# Mutations in a minibinder against a PLAT domain-containing protein

The target is a PLAT domain-containing protein from Chloroflexota.

Target sequence: MSIIEWEDKLVKQNTYTIWIRTGDDALAGTDSNVFIQLFGTTGKTESIHLPARDIFSFEAGGTDQYVLEVPDIGDLTRCCIGHDDSEGDSGWYVVDVRIADDETDREWLFTFNQWIGKAESGKLFACVDLSH

Starting binder: MTRADYLSYRSRYELYSRWHREFAGKYRAAKRAGRPRDARFFRRAARRYRRKYTYALEKMREYERAKRQ

Here is the predicted structure of the unmutated complex.
């Protein structure tokens, strides 16, 4: 005899609001496809495409806001962000990424202050780890 | 379209038309100096900002037309 109640243990989703700040320099913005990946204490997301909303998405001096629903990964520990250089721009200067967990009062700030995809490094993404 | 939206487009128009002019000037200087790689880079930047300020201007005109009706 089984007394197993069918409990739907679907992966709990969590909702994050994300703000991405682009540097002020006239060359800081990007028209390329942008991707983010979040890492937490219990897991990580896939690489997530952040679709441009209009011609001003990721503009120099701008802040772009996204709301993401992803599997619960615990408290955030690392954020990676990047682009695919599909527009052949001069790179993308990312100031920081602020993330709020909509279900709690937790917020995280990932400070990048770097060019992504500019000639010197060549890398199309960067990651920031939070200190313990 | 709200008036706040219009003012936002106007701010973008003013900024991006200025950046377009700056990169167009850098393009001409690079061309005079015989620096073709730099000239191509500045031309692309100038064209990028021309597209953006042209878009902003059209949105401003859309608002102005609707307001007159």
């Amino acid at each position: 005899m089984s007394i197993i109640e069918w409990e739907d243990k679907l992966v709990k989703q969590n909702t994050y609001t994300i703000w991405i700040r682009t540097g002020d320099d006239a060359l800081a913005g990007t028209d390329s496809n942008v991707f983010i990946q979040l890492f937490g204490t219990t897991g990580k997301t896939e690489s997530i495409h952040l679709p441009a909303r209009d011609i001003f998405s990721f503009e120099a001096g701008g802040t772009d806001q996204y709301v993401l629903e992803v599997p619960d990964i615990g408290d955030l520990t690392r954020c990676c962000i990047g682009h695919d250089d599909s527009e052949g721009d001069s790179g993308w200067y990312v100031v920081d990424v602020r993330i709020a967990d909509d279900e709690t009062d937790r917020e995280w700030l990932f400070t990048f202050n770097q060019w992504i995809g500019k000639a010197e490094s060549g890398k199309l993404f960067a990651c920031v780890d939070l200190s313990h | 379209m709200t008036r706040a939206d219009y003012l936002s487009y106007r701010s973008r128009y003013e900024l991006y038309s200025r950046w377009h002019r700056e990169f167009a000037g850098k393009y001409r200087a690079a061309k005079r100096a015989g620096r073709p790689r730099d000239a191509r880079f500045f031309r692309r930047a100038a064209r990028r900002y021309r597209r953006k300020y042209t878009y902003a201007l059209e949105k401003m005109r859309e608002y102005e037309r609707a307001k007159r009706q």

All structures and effects described here are computed predictions, not measurements, and real binding may differ.

## Tyr9→Ala and Phe23→Ile

In binder helix 1, Tyr9 rests against target Phe56, and Phe23 against target Ala26 and Leu27. The predictions suggest that this pair of mutations probably impairs binding relative to the starting design. Ala9 has no stable contact and Ile23 reaches only Leu27, so reduced hydrophobic burial may be responsible.

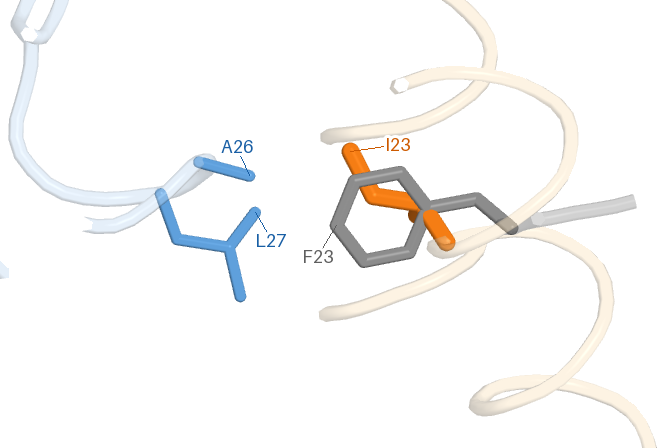
Phe23→Ile near target Ala26 and Leu27, with the old side chain gray, the new one orange and target residues blue. The close-ups each come from a single predicted structure, whose polar contacts are dashed; the text follows the consensus of the predictions, so the two can differ.

## Tyr9→Glu and Tyr55→Val

Both binder tyrosines contact target Phe56, and Tyr55, in helix 2, also meets target Ile55. After these mutations, the predicted affinity is much lower. No reliable binding mode emerges, perhaps because a carboxylate and a short side chain cover this hydrophobic pair poorly.

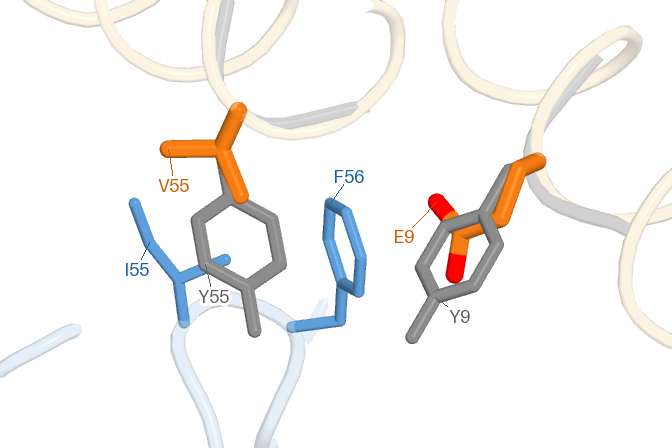
Tyr55→Val and Tyr9→Glu, overlaid on the current lead's pose, near target Ile55 and Phe56.

## Arg12→Phe and Tyr55→Glu

Arg12, in binder helix 1, lies against target Phe56 and forms a salt bridge with target Glu59; Tyr55 covers target Ile55 and Phe56. In the model, replacing both renders the binder far less sticky toward the target. Its placement is uncertain, plausibly because phenylalanine cannot form the bridge and glutamate brings charge to a nonpolar patch.

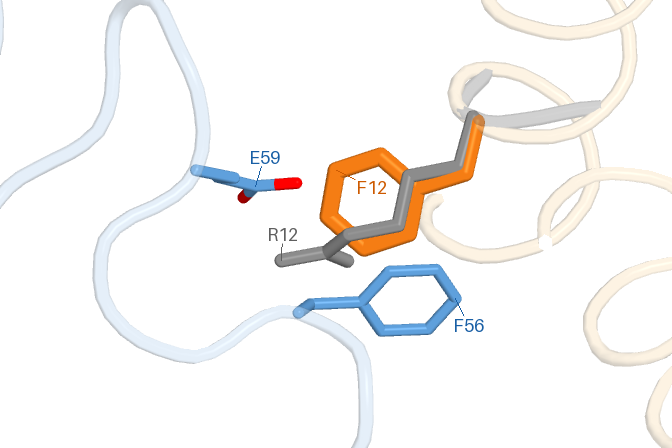
Arg12→Phe, overlaid on the current lead's pose, near target Phe56 and Glu59.

## Tyr9→Asn and Arg12→Trp

Binder Tyr9 and Arg12 share target Phe56, with Arg12 also pairing with target Glu59. The mutant complex is predicted to be much looser than that of the current lead. Its geometry is unresolved, suggesting that a larger ring cannot make up for losing both the tyrosine and the positive charge.

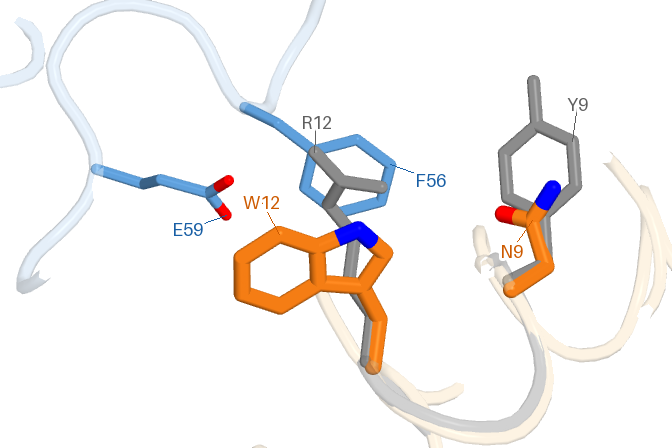
Arg12→Trp and Tyr9→Asn, overlaid on the current lead's pose, near target Phe56 and Glu59.

## Tyr9→Asp and Lys52→Met

Binder Tyr9 touches target Phe56. Lys52, in helix 2, pairs with target Asp31, lies along target Ile55 and hydrogen-bonds to its backbone. The mutations are expected to impair binding severely, and no dependable pose is found. Methionine can make neither polar interaction, which may compound the loss of the ring at position 9.

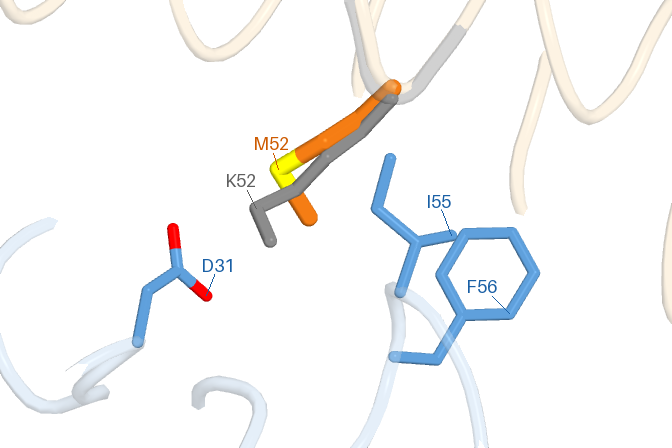
Lys52→Met, overlaid on the current lead's pose, near target Asp31, Ile55 and Phe56.

## Phe41→Leu and Ala45→Val

In binder helix 2, Phe41 contacts target Leu27 and Ser90, while Ala45 only grazes Leu27. After these mutations, the predicted affinity is higher. Leu41 keeps just the Ser90 contact, and Val45 now sits against Leu27, where its extra methyl groups may fill a gap. This mutant becomes the current lead.

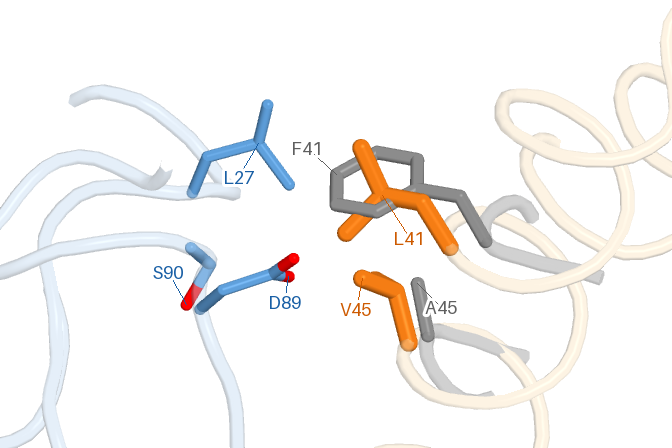
Phe41→Leu and Ala45→Val near target Leu27, Asp89 and Ser90.

## Arg44→Lys and Arg48→Tyr

In helix 2 of the current lead, Arg44 and Arg48 form salt bridges with target Asp89 and Asp31, respectively. The mutations render the modelled binder far less sticky, leaving its position undefined. Lysine preserves the charge but tyrosine does not, so the match to these acidic loops presumably suffers.

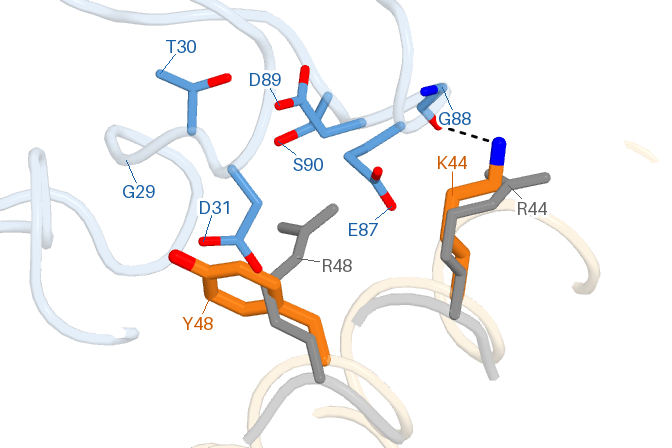
Arg44→Lys and Arg48→Tyr near target Gly29, Asp31, Gly88 and Asp89.

## Tyr16→Glu and Val45→Ala

Tyr16, in binder helix 1, contacts target Phe56 and hydrogen-bonds to target Glu59; Val45 meets target Leu27. The mutant complex is predicted to be much looser than the current lead's, and its contacts cannot be assigned. Glu16 may repel Glu59, while alanine probably gives up packing against Leu27.

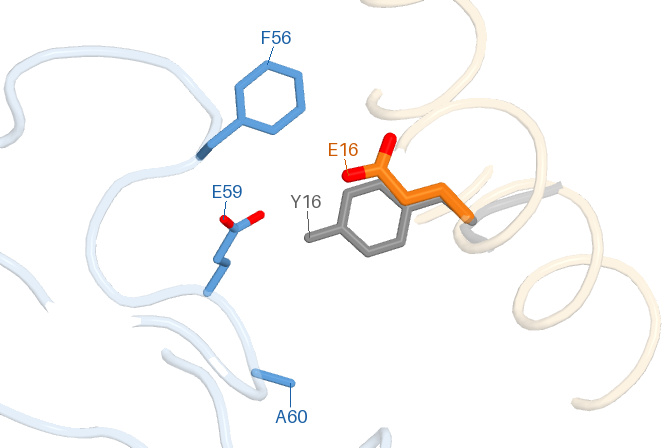
Tyr16→Glu, overlaid on the current lead's pose, near target Phe56, Glu59 and Ala60.

## Arg12→His and Trp19→Met

Binder Arg12 engages target Phe56 and Glu59, and Trp19, further along helix 1, spans target Ala26 and Ala60. These mutations are expected to weaken binding greatly. No trustworthy arrangement results, possibly because short, mostly neutral histidine cannot sustain the salt bridge and methionine lacks the broad face of an indole.

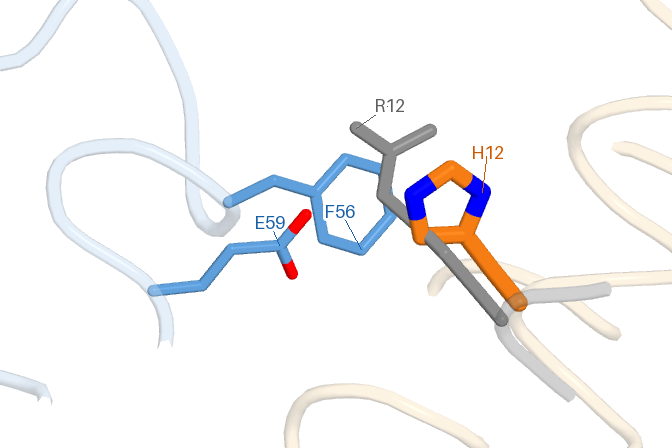
Arg12→His near target Phe56 and Glu59.

## Tyr16→His and Arg51→Tyr

Binder Tyr16 links target Phe56 and Glu59, whereas Arg51, in helix 2, merely brushes target Asp31 and Ile55. After both mutations, the computed affinity is lower. His16 retains the Phe56 contact but loses the hydrogen bond to Glu59, which may outweigh the new packing of Tyr51 against Ile55.

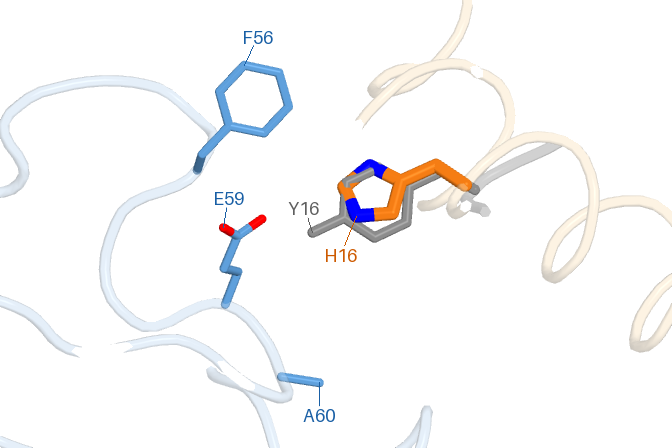
Tyr16→His near target Phe56, Glu59 and Ala60.

## Leu41→His and Ala56→Leu

In binder helix 2, Leu41 touches target Ser90 and Ala56 scarcely reaches target Phe56. In the model, the mutations make the binder much less sticky. His41 still meets Ser90 and binder Leu56 gains packing against target Phe56, so the contacts do not explain the decline.

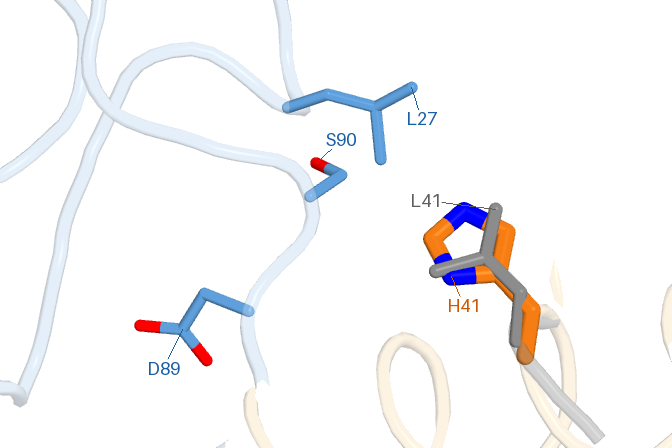
Leu41→His near target Leu27, Asp89 and Ser90.

## Arg48→Asn and Arg51→Leu

Binder Arg48 lies against target Asp31 in a salt bridge, while Arg51 skims target Asp31 and Ile55. The mutant complex is predicted to be looser than the current lead's. Both new residues make only marginal contact, and binder Lys52 loses its hydrogen bond to the Ile55 backbone. The weakened polar network is a likely cause.

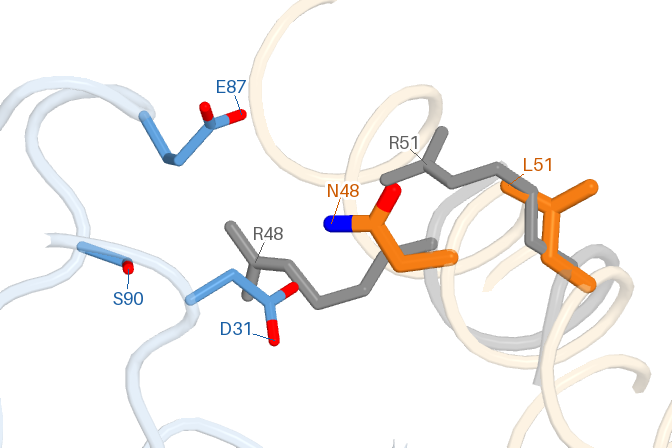
Arg48→Asn and Arg51→Leu near target Asp31, Glu87 and Ser90.

## Trp19→Lys and Val45→Phe

Binder Trp19 covers target Ala26 and Ala60, and Val45 abuts target Leu27. This pair is expected to impair binding sharply. Phe45 maintains contact with Leu27, but Lys19 hardly reaches Ala26 and leaves Ala60 altogether. Lost indole packing probably contributes, although the bulk of phenylalanine could too.

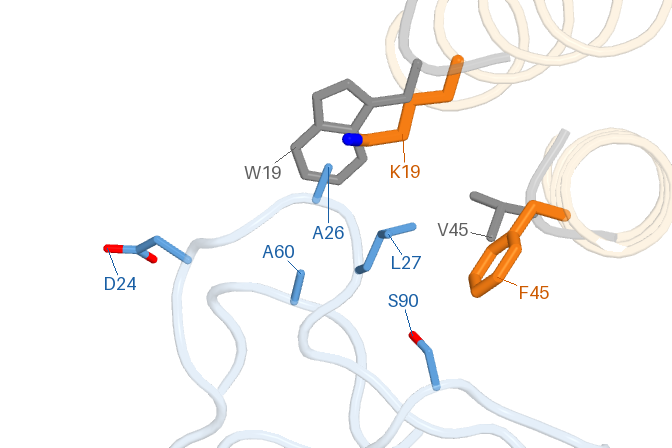
Val45→Phe and Trp19→Lys near target Ala26, Leu27 and Ala60.

## Tyr16→Arg and Arg48→Ser

Binder Tyr16 contacts target Phe56 and Glu59, and Arg48 pairs with target Asp31. After these mutations, the predicted affinity is lower. Arg16 forms a salt bridge with Glu59 and a hydrogen bond to the target Ala60 backbone, and Ser48 hydrogen-bonds to Asp31. These gains apparently fail to offset losing the packing against Phe56, the Arg48 bridge and the bond from binder Lys52 to the target Ile55 backbone.

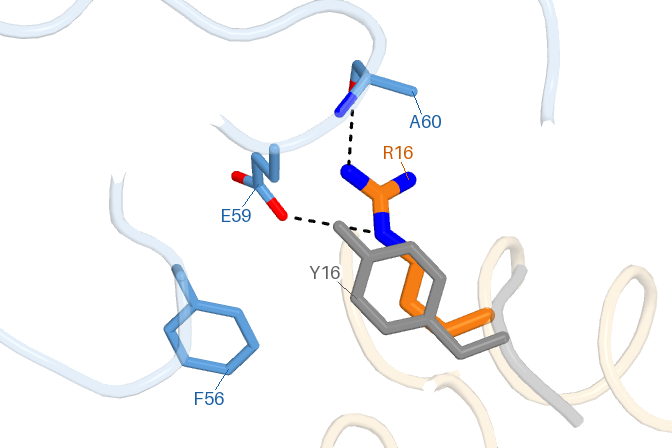
Tyr16→Arg near target Phe56, Glu59 and Ala60.

## Leu41→Asn and Tyr49→Phe

In binder helix 2, Leu41 contacts target Ser90 and Tyr49 hydrogen-bonds to the backbone of target Ala26. The mutations render the modelled binder stickier toward the target. Asn41 makes no lasting contact, while Phe49 settles against Ala26. Nonpolar packing may suit this spot better than a hydroxyl that must shed water, though neither mutation is tested alone. Both are carried into the current lead.

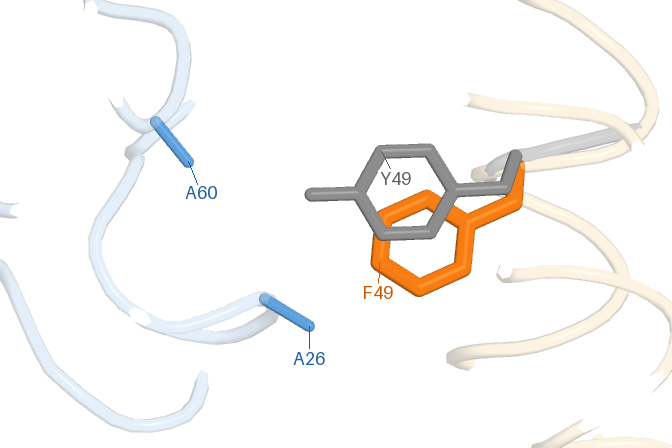
Tyr49→Phe near target Ala26 and Ala60.

## Trp19→Lys and Ala56→Gln

Binder Trp19 rests on target Ala26 and Ala60, and binder Ala56 lies at the edge of target Phe56. The mutant complex is predicted to be far looser than the current lead's. It has no well-defined structure, perhaps because both mutations present polar groups to nonpolar surfaces.

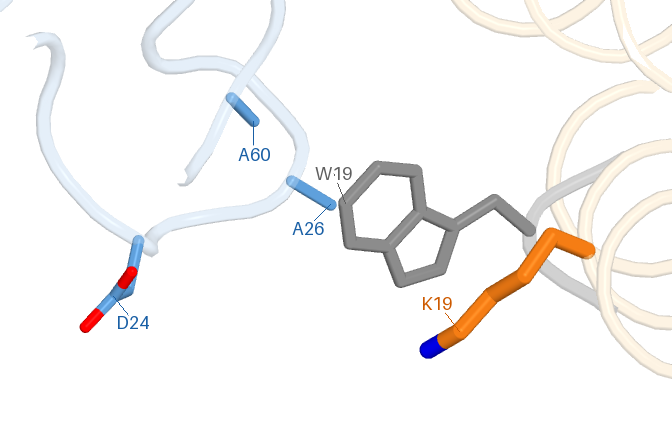
Trp19→Lys near target Asp24, Ala26 and Ala60.

## Final design: Phe41→Asn, Ala45→Val and Tyr49→Phe

The best design carries these three mutations and is predicted to bind far better than the starting binder, with a confidently modelled interface.

Final sequence: MTRADYLSYRSRYELYSRWHREFAGKYRAAKRAGRPRDARNFRRVARRFRRKYTYALEKMREYERAKRQ

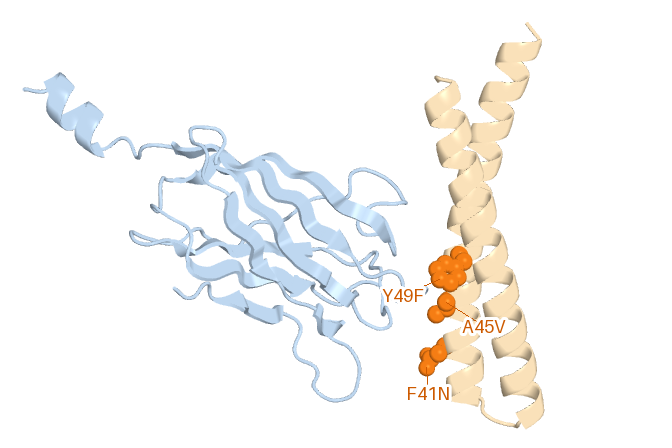
The final complex, with the target pale blue, the binder pale orange and side chains that differ from the start as orange spheres.

The predictions favor a binder that covers the target's hydrophobic loop residues and meets neighboring acids with positive charge. Binder Tyr9, Arg12, Tyr16 and Tyr55 surround target Phe56, with Arg12 and Tyr16 also engaging target Glu59. Binder Trp19, Phe23, Val45 and Phe49 supply nonpolar surface for target Ala26, Leu27 and Ala60. Long basic side chains serve the remainder: Arg48 pairs with target Asp31 and Asp89, Lys52 pairs with Asp31, and both, like Arg44, hydrogen-bond to the target backbone. Binder position 41 appears to need no contact.

The predictions disfavor replacing the rings at binder positions 9, 16, 19 and 55 with small or polar groups, removing the charges at 12, 48 and 52, and possibly enlarging Ala56. Because the mutations come in pairs, each single-position preference remains an inference.